# Reading a Binder Interface on a UPF0302 Domain Protein

## The target and its site

The target was a UPF0302 domain-containing protein from Aerococcaceae, possibly a single domain of a longer chain.

Target sequence: MASNENKRQFIEWIMKNFKHVHPTVNFLMKYLASHPELLDRIEFSDASKYAPNGLFISYQENPMNPFVYYKGPHKYTDSNQAFHDIRLNQLRDDITYYIELDIPNYYQEVFSFDIYKNNPYIPAEDHQLDQLDHYLSQLSSQTKLKDLEQQFDQAIERSSFEEAEVLLKQIHAIRGELS

The binder was a 71-residue miniprotein.

Starting binder: MLRLEDLRNVTIDELERYADTLTNPRLAGAVRRLVRIAEADPEVLERDAFRVLIVVVRRDQRERRRRRRRR

Co-folded model of the target and the binder:
């Protein structure tokens, strides 16, 4: 169980290091950090779309979805509407908000602050394992690309231009797969 | 056996031992693939491994709970 002080410190770290494109999201984060009753009812996790009350918040520069609030079957992308709803329910003790942030090194940060909570609503489906297999294939291709690029540089240093041309074709093929 | 709270400082040796404990071949295979990738590019452990391991550990824990209920 994550401590509220650790959650508050993480939220303050977020506000110090990131600024959301929706000003209301910055207000929401400040509001959570200043309200212990809400700190008791938030958990930092992943797969927020499966929770009965989930928040997905992206701090990337050009995100497809900068903010999403999942409430049962409903999906709100208007952060003002979502913040209003959260304030209306702030005294309820039967709601837990599962918050997922899109920031660099998210998992490493939430583990470092000791605030990560497993999302119990994630379905156990083979589709998720198919997505994992795809992700591992991409990682493997990226690693192979790094190795081939190193071999290419070495071939150029040795003036092995026939080897370099073969390597360049392999590099080109993998870059096409990764795009 | 890995738990979600153990993911902060996982090593390749810990991952190999964990894979040996997994009865689900897709989960074991995923962890072994991650090991091979990390052996070639150790930055993967810090940058990417959490995303893989959270899925594997979560599924493994669910499967272990199912086995205990059956006695």
């Amino acid at each position: 169980m994550a401590s509220n002080e650790n959650k508050r410190q993480f939220i303050e770290w977020i506000m110090k290091n990131f600024k959301h494109v929706h000003p209301t999201v910055n207000f929401l984060m400040k509001y959570l950090a200043s309200h212990p009753e809400l700190l008791d009812r938030i958990e930092f996790s992943d797969a927020s779309k499966y929770a009965p009350n989930g928040l997905f918040i992206s701090y990337q520069e050009n995100p497809m979805n900068p903010f999403v609030y999942y409430k049962g079957p409903h999906k709100y992308t208007d952060s003002n509407q979502a913040f209003h709803d959260i304030r209306l329910n702030q005294l309820r003790d039967d709601i837990t908000y599962y918050i997922e942030l899109d920031i660099p090194n998210y998992y490493q940060e939430v583990f470092s602050f000791d605030i990560y909570k497993n999302n119990p609503y994630i379905p156990a489906e083979d589709h998720q394992l198919d997505q994992l297999d795809h992700y591992l294939s991409q990682l493997s291709s990226q690693t192979k690309l790094k190795d081939l690029e190193q071999q290419f540089d070495q071939a150029i240093e040795r003036s092995s231009f026939e080897e370099a041309e073969v390597l360049l074709k392999q590099i080109h093929a993998i870059r096409g797969e990764l795009s | 056996m890995l738990r979600l709270e153990d993911l902060r400082n996982v090593t390749i040796d810990e991952l190999e031992r964990y894979a040996d404990t997994l009865t689900n071949p897709r989960l074991a295979g995923a962890v072994r693939r991650l090991v091979r990738i990390a052996e070639a590019d150790p930055e993967v452990l810090e940058r990417d491994a959490f995303r893989v391991l959270i899925v594997v550990v979560r599924r493994d824990q669910r499967e272990r709970r199912r086995r205990r209920r059956r006695r």

The structures here, and the verdicts on them, are a prediction model's opinion of each interface; nothing was measured at the bench.

The site lay mostly on two target helices. One offered Tyr107, Gln108 and Phe111; the longer one ran from Gln128 to Lys146, with Leu132, Leu136 and Leu139 forming a greasy stripe. Nearby loops added Tyr116, Asn118 and Ile122. Acidic residues (Asp46, Asp126, Asp130, Asp133) surrounded these patches, and Lys146 supplied positive charge at one end.

The binder met this surface with a loop near its N-terminus, helix 2 and helix 3. Each round below tested one or more edits on the running best.

## Helix 3 and the end of helix 2

Round 1 tested Glu46Gln/Phe50His/Arg58Ala/Arg62Gly, all on helix 3. The computed binding was about level, so the start remained the running best. Phe50 had packed on the target's Gln108 and Phe111, Arg58 had paired with Asp46, and Arg62 had bonded to the backbone of Ile122. All the replacements lacked steady contacts. The binder shifted, and Arg59 gained contacts with Gln128 and Leu129, but these hardly explain a level result.

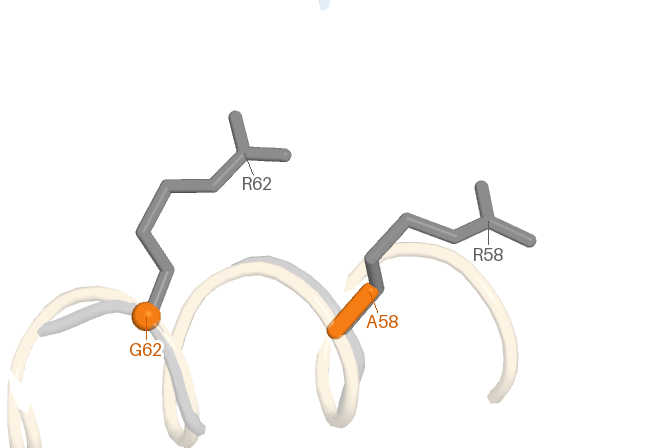
Arg58Ala and Arg62Gly, old side chains gray and new ones orange, with the old binder laid onto the new pose and no target residue close enough to draw. These views use one predicted model apiece and draw its polar contacts as dashes; the text follows the consensus of the predictions, so the two can differ.

Round 2 tried Ala40Arg, near the end of helix 2. By the score it matched the running best, which stayed in place. Alanine had only grazed the target's Thr143, whereas arginine formed a salt bridge with Asp147. The opposite charges suit each other, but a pairing at the rim may add little.

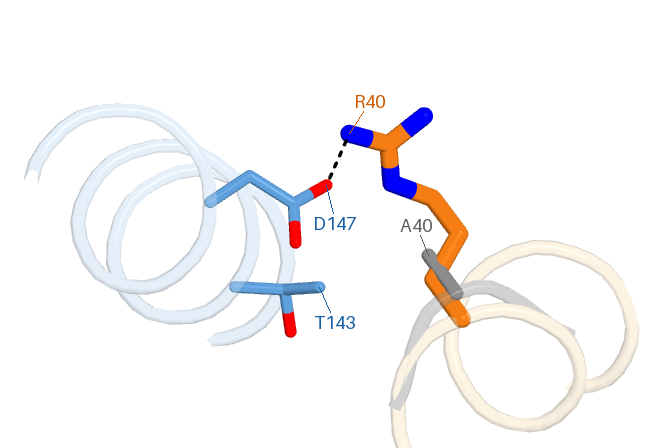
Ala40Arg beside the target's Thr143 and Asp147.

Round 3 made one edit, Phe50Pro. This version was predicted to bind better and became the running best. Proline still packed on the target's Phe111 but gave up Gln108. Elsewhere, Arg8 gained a hydrogen bond to the backbone of Ser112, Arg33 packed on Ser137, and Val44 packed on Leu139. Perhaps the smaller nonpolar side chain let its neighbors sit closer.

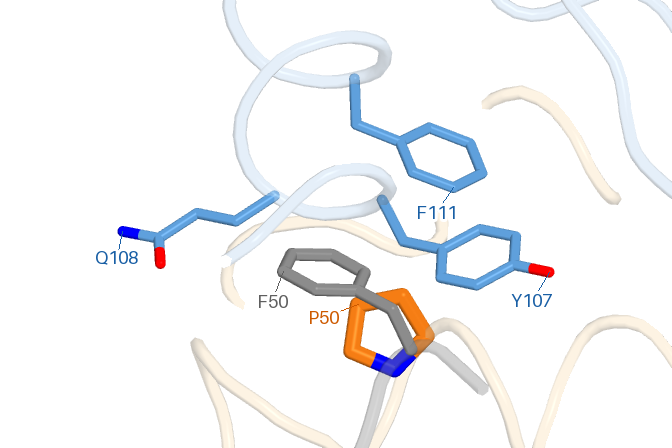
Phe50Pro near the target's Tyr107, Gln108 and Phe111.

## Helix 2 against the long target helix

Round 4 combined Ile37Leu/Ala40Asn. Predicted affinity decreased, and the edits were dropped. Leu37 kept the packing on the target's Leu139 and Ser140, while Asn40 made no steady contact. The losses were nearby: Arg33 left Ser137, Asp41 lost its salt bridge with Lys146, and Val44 left Leu139. Losing that charge pair may have contributed, though the two edits cannot be separated.

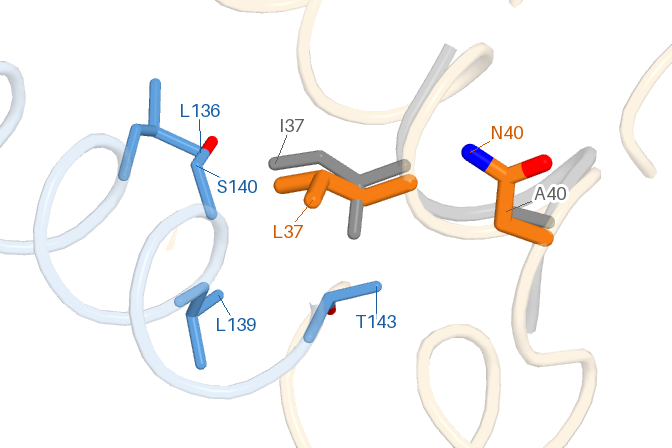
Ile37Leu and Ala40Asn near the target's Leu136, Leu139, Ser140 and Thr143.

Round 5 paired Arg26Ile on helix 2 with Ile54Val on helix 3. The result was inferior by the score, so the running best stood. Arg26 had formed salt bridges with the target's Asp130 and Asp133 and bonded to the backbone of Leu129; isoleucine only brushed Leu129. Val54 kept all its partners: Tyr107, Phe111 and Tyr116. The likelier cause is the lost positive charge beside two aspartates, although the pair was tested together.

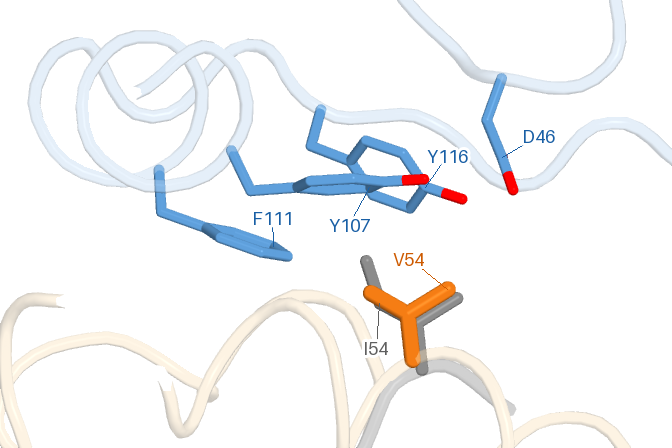
Ile54Val near the target's Asp46, Tyr107, Phe111 and Tyr116.

## The Phe111 patch and the middle of helix 3

Round 6 joined Leu7Ile in the N-terminal loop to Ile54Val. Computed binding went up, and both edits were carried forward. Ile7 still packed on the target's Phe111, and Val54 again held Tyr107, Phe111 and Tyr116. Pro50 gained packing on Tyr107, while Arg8 lost its bond to the backbone of Ser112 and Arg33 its packing on Ser137. Both edits kept the surface nonpolar, as this aromatic patch should favor, but the contacts don't show which one helped.

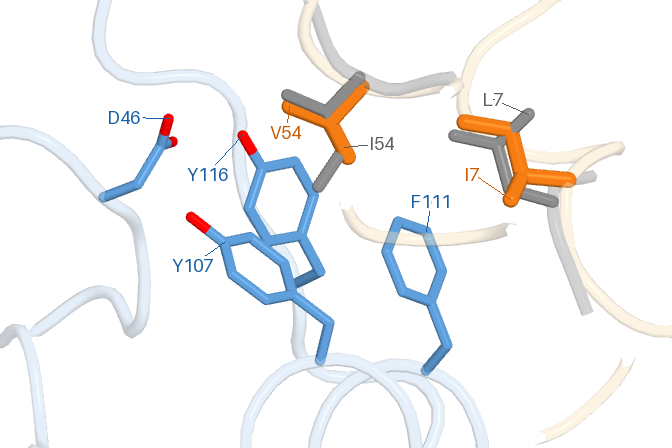
Leu7Ile and Ile54Val around the target's Tyr107, Phe111 and Tyr116, with Asp46 nearby.

Round 7 brought Ala40Arg/Asp48Asn. It was predicted to bind far worse, and neither edit was kept. Yet Arg40 packed on the target's Thr143 and paired with Asp147, while Asn48 preserved Asp48's hydrogen bond to Tyr135 and packing on Leu139. The contacts give no reason for so large a drop.

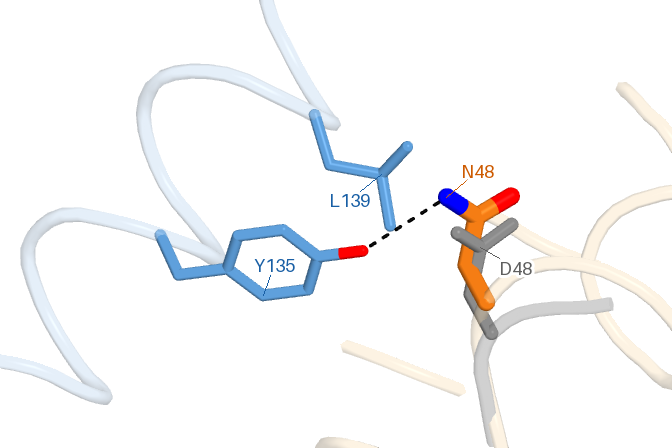
Asp48Asn beside the target's Tyr135 and Leu139.

Round 8 changed a single residue, Arg47Val. The predicted affinity decreased sharply, leaving the running best unchanged. Arg47 had lightly touched the target's Asn105, Gln108 and Leu139; valine reached only Gln108. Glu43 also lost its salt bridge with Lys146, despite new packing by Asp48 on Tyr135 and Arg58 on Asn118. Valine's shorter, uncharged side chain may simply offer less here.

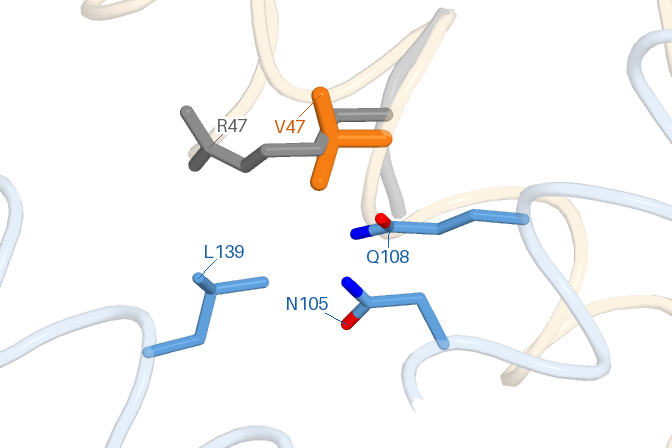
Arg47Val near the target's Asn105, Gln108 and Leu139.

## The far end of helix 2 and the loop at Arg8

Round 9 tested Ile37Leu/Ala40Tyr. The score barely separated it from the running best, which was retained. Leu37 lost packing on the target's Thr143, but Tyr40 packed there and on Asp147. Asp48, Val55 and Arg58 gained contacts with Tyr135 and Gln128, while Glu43 lost Lys146 and Val44 lost Leu139. Those gains and losses may roughly cancel.

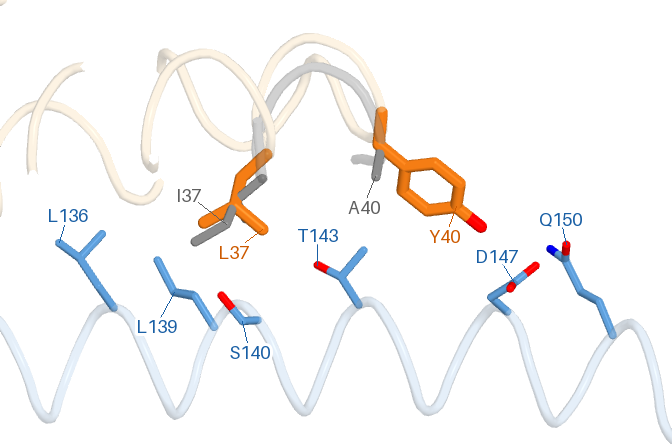
Ile37Leu and Ala40Tyr near the target's Leu136, Leu139, Ser140, Thr143, Asp147 and Gln150.

Round 10 replaced one loop residue, Arg8Leu. The edited design was predicted to bind worse and was set aside. Arg8 had packed on the target's Phe111; leucine packed there and on Gln108. Glu46 also gained a hydrogen bond from its own backbone to Gln108. However, Pro50 lost Phe111 and Val54 lost Tyr116, so the added greasy contact may have come at its neighbors' expense.

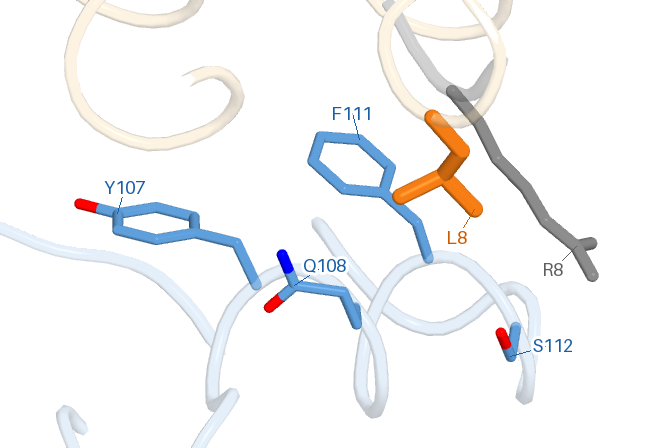
Arg8Leu near the target's Tyr107, Gln108, Phe111 and Ser112.

## The middle of helix 2 and Arg51

Round 11 made four edits, Ala30Trp/Arg33Met/Asp41Ala/Arg59Lys. It was far inferior by the score, and the running best held. Trp30 packed broadly on the target's Leu129, Leu132, Asp133 and Leu136. Met33 kept Leu136 but lost the hydrogen bond to Ser137, and Ala41 lost the salt bridge with Lys146. Lys59 retained its pairing with Asp126. Lost polar and charged contacts may have mattered, but no single edit can be blamed.

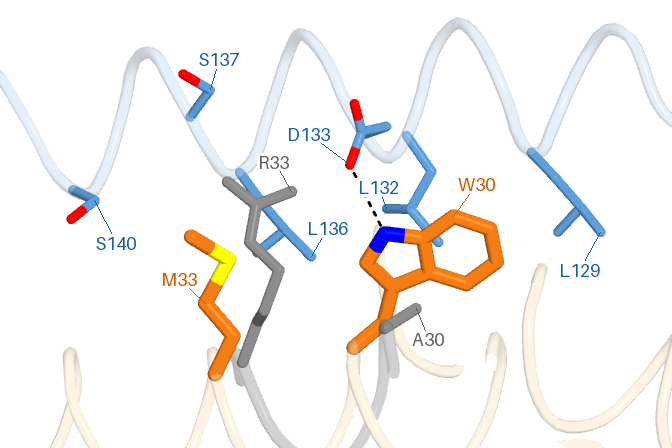
Ala30Trp and Arg33Met near the target's Leu129, Leu132, Asp133, Leu136, Ser137 and Ser140.

Round 12 assembled Arg33Trp/Ala40Lys/Asp41Glu/Arg47Asn. Computed binding went down by a wide margin, and all four were discarded. Trp33 packed on the target's Ser140, giving up Leu136 and the hydrogen bond to Ser137. Glu41 kept the salt bridge with Lys146, while Lys40 and Asn47 had no steady contact. The pose also shifted. Trading arginine for a bulky, uncharged ring may have hurt, but the edits remain entangled.

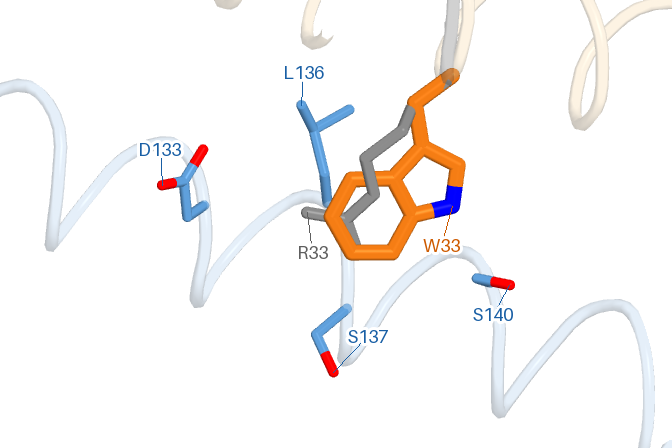
Arg33Trp near the target's Asp133, Leu136, Ser137 and Ser140.

Round 13 isolated Arg51Trp on helix 3. Predicted affinity fell a long way, and arginine stayed. On paper tryptophan did more: it packed on the target's Tyr107, Leu132 and Tyr135 and hydrogen-bonded to Tyr107, where arginine had packed on the two tyrosines alone. The contacts do not explain the fall; they only warn that a longer contact list need not mean better predicted binding.

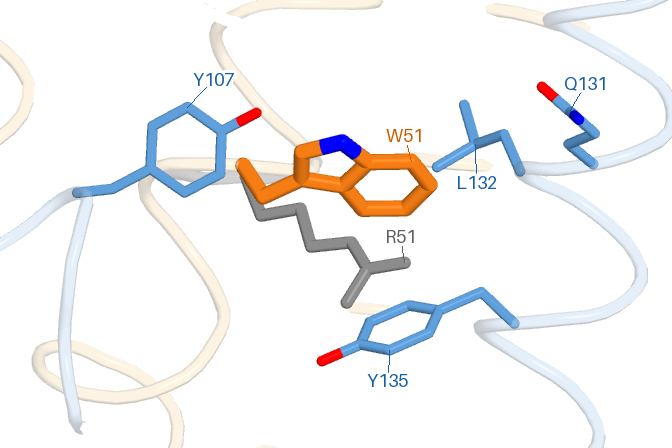
Arg51Trp near the target's Tyr107, Gln131, Leu132 and Tyr135.

## The N-terminal loop with helix 3

Round 14 introduced Leu4Phe/Glu46Arg/Asp48Asn/Val55Ile. The combination was superior by the score and became the running best. Phe4 packed on the target's Tyr116 as well as Asn118. Asn48 and Ile55 kept the old contacts, while Arg46 only brushed Gln108, where glutamate had packed. Arg8 gained hydrogen bonds to the backbone of Phe111 and Ser112, though Glu43 lost Lys146. The larger aromatic ring at position 4 may have helped, but the credit belongs to the set.

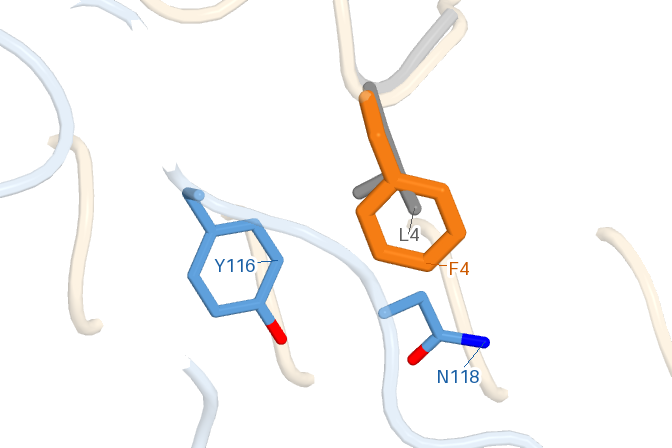
Leu4Phe beside the target's Tyr116 and Asn118.

Round 15 tested Arg8Gln/Val52Pro. The model expected much weaker binding, and the running best was untouched. Arg8 had held the backbone of the target's Phe111 and Ser112, and Val52 had packed on Leu132, Tyr135 and Leu136. Neither replacement kept a steady contact, and the binder adopted a different pose. Losing a charged anchor and a greasy one together may explain this, without dividing the blame.

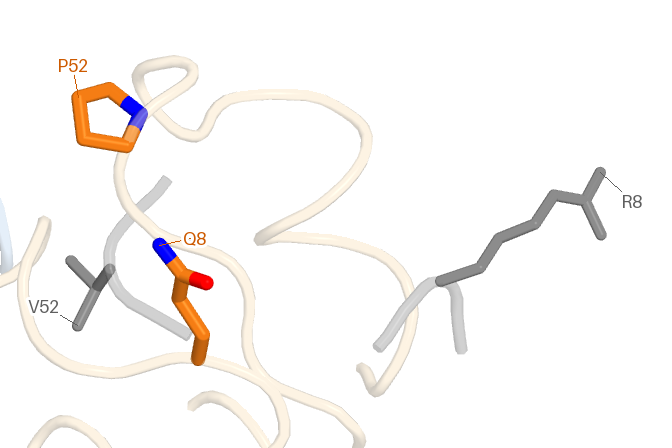
Arg8Gln and Val52Pro, with the old binder laid onto the new pose and no target residue close enough to draw.

Round 16 returned to position 40 with Ala40Ser. No real change in predicted binding followed, so alanine stayed. Both small side chains merely grazed the target's Thr143, which fits the level result.

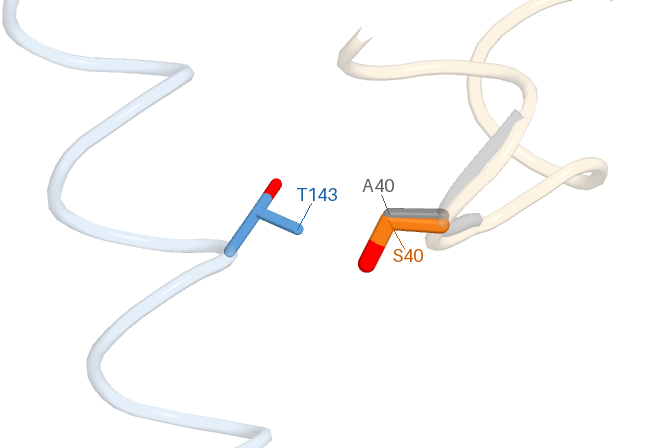
Ala40Ser beside the target's Thr143.

Round 17 combined Arg8Lys/Val54Ser. It was predicted to bind much worse and was rejected. Lys8 hydrogen-bonded to the target's Ser112 and packed on Gln108, but lost Phe111 and Asp114. Ser54 kept only Tyr116, and Phe4 lost both its partners. Small, polar serine probably suits the aromatic patch poorly, though lysine's share is unknown.

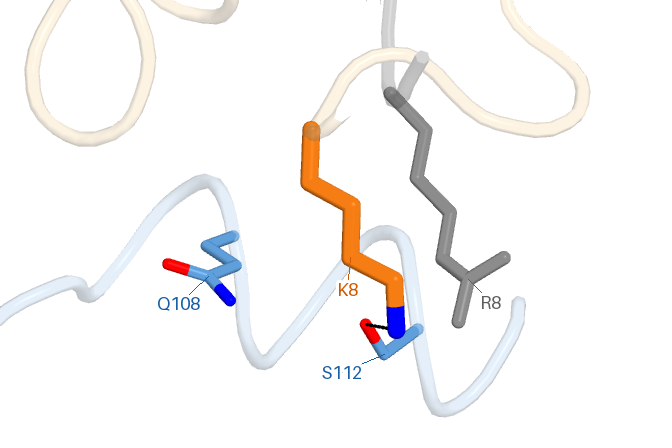
Arg8Lys near the target's Gln108 and Ser112, with the old binder laid onto the new pose.

## The resulting interface

The best design overall was the one from round 14, predicted to bind far better than the start. It carried Leu4Phe, Leu7Ile, Glu46Arg, Asp48Asn, Phe50Pro, Ile54Val and Val55Ile.

Final binder: MLRFEDIRNVTIDELERYADTLTNPRLAGAVRRLVRIAEADPEVLRRNAPRVLVIVVRRDQRERRRRRRRR

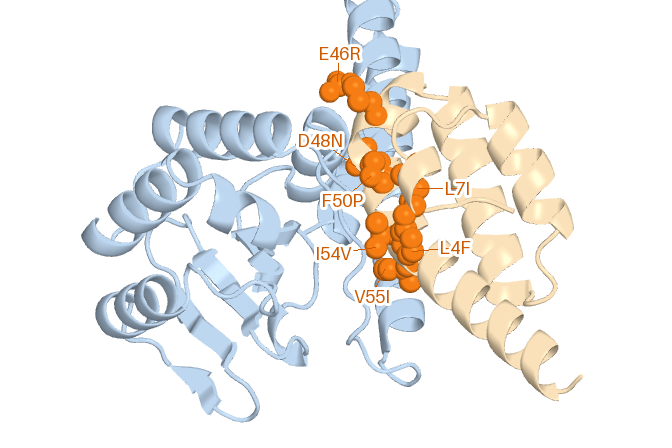
The whole final complex, target pale blue and binder pale orange, with the side chains that differ from the start as orange spheres.

## What this target wants from a binder

Around the target's Tyr107, Phe111 and Tyr116, the predictions favored fitted nonpolar side chains: proline at 50, supported by a single-edit round, and isoleucine at 7 with valine at 54, supported only as a pair. Phenylalanine at 4 came with three other edits. Serine at 54 appeared only in a much worse pair.

Position 8 favored arginine. Leucine alone was worse, and glutamine and lysine each sat in far worse pairs. Arg47 and Arg51 also looked worth keeping, since Arg47Val and Arg51Trp each failed badly alone, even though Arg47 lies near the like-charged Lys146.

Against the long helix, the model favored Arg26 facing Asp130 and Asp133, Val52 on the leucine stripe, and Arg33 and Asp41 near Ser137 and Lys146. These cases are less certain because their replacements were always tested in company. Arg58 and Arg62 make rich contacts, yet removing both in round 1 left the score level.

Position 40 offered little: arginine and serine alone changed nothing. Asn48 appeared in one far worse round and one better one, so its own effect is open. Above all, the predictions advise against trading a well-placed arginine for bulk or grease merely to lengthen the contact list.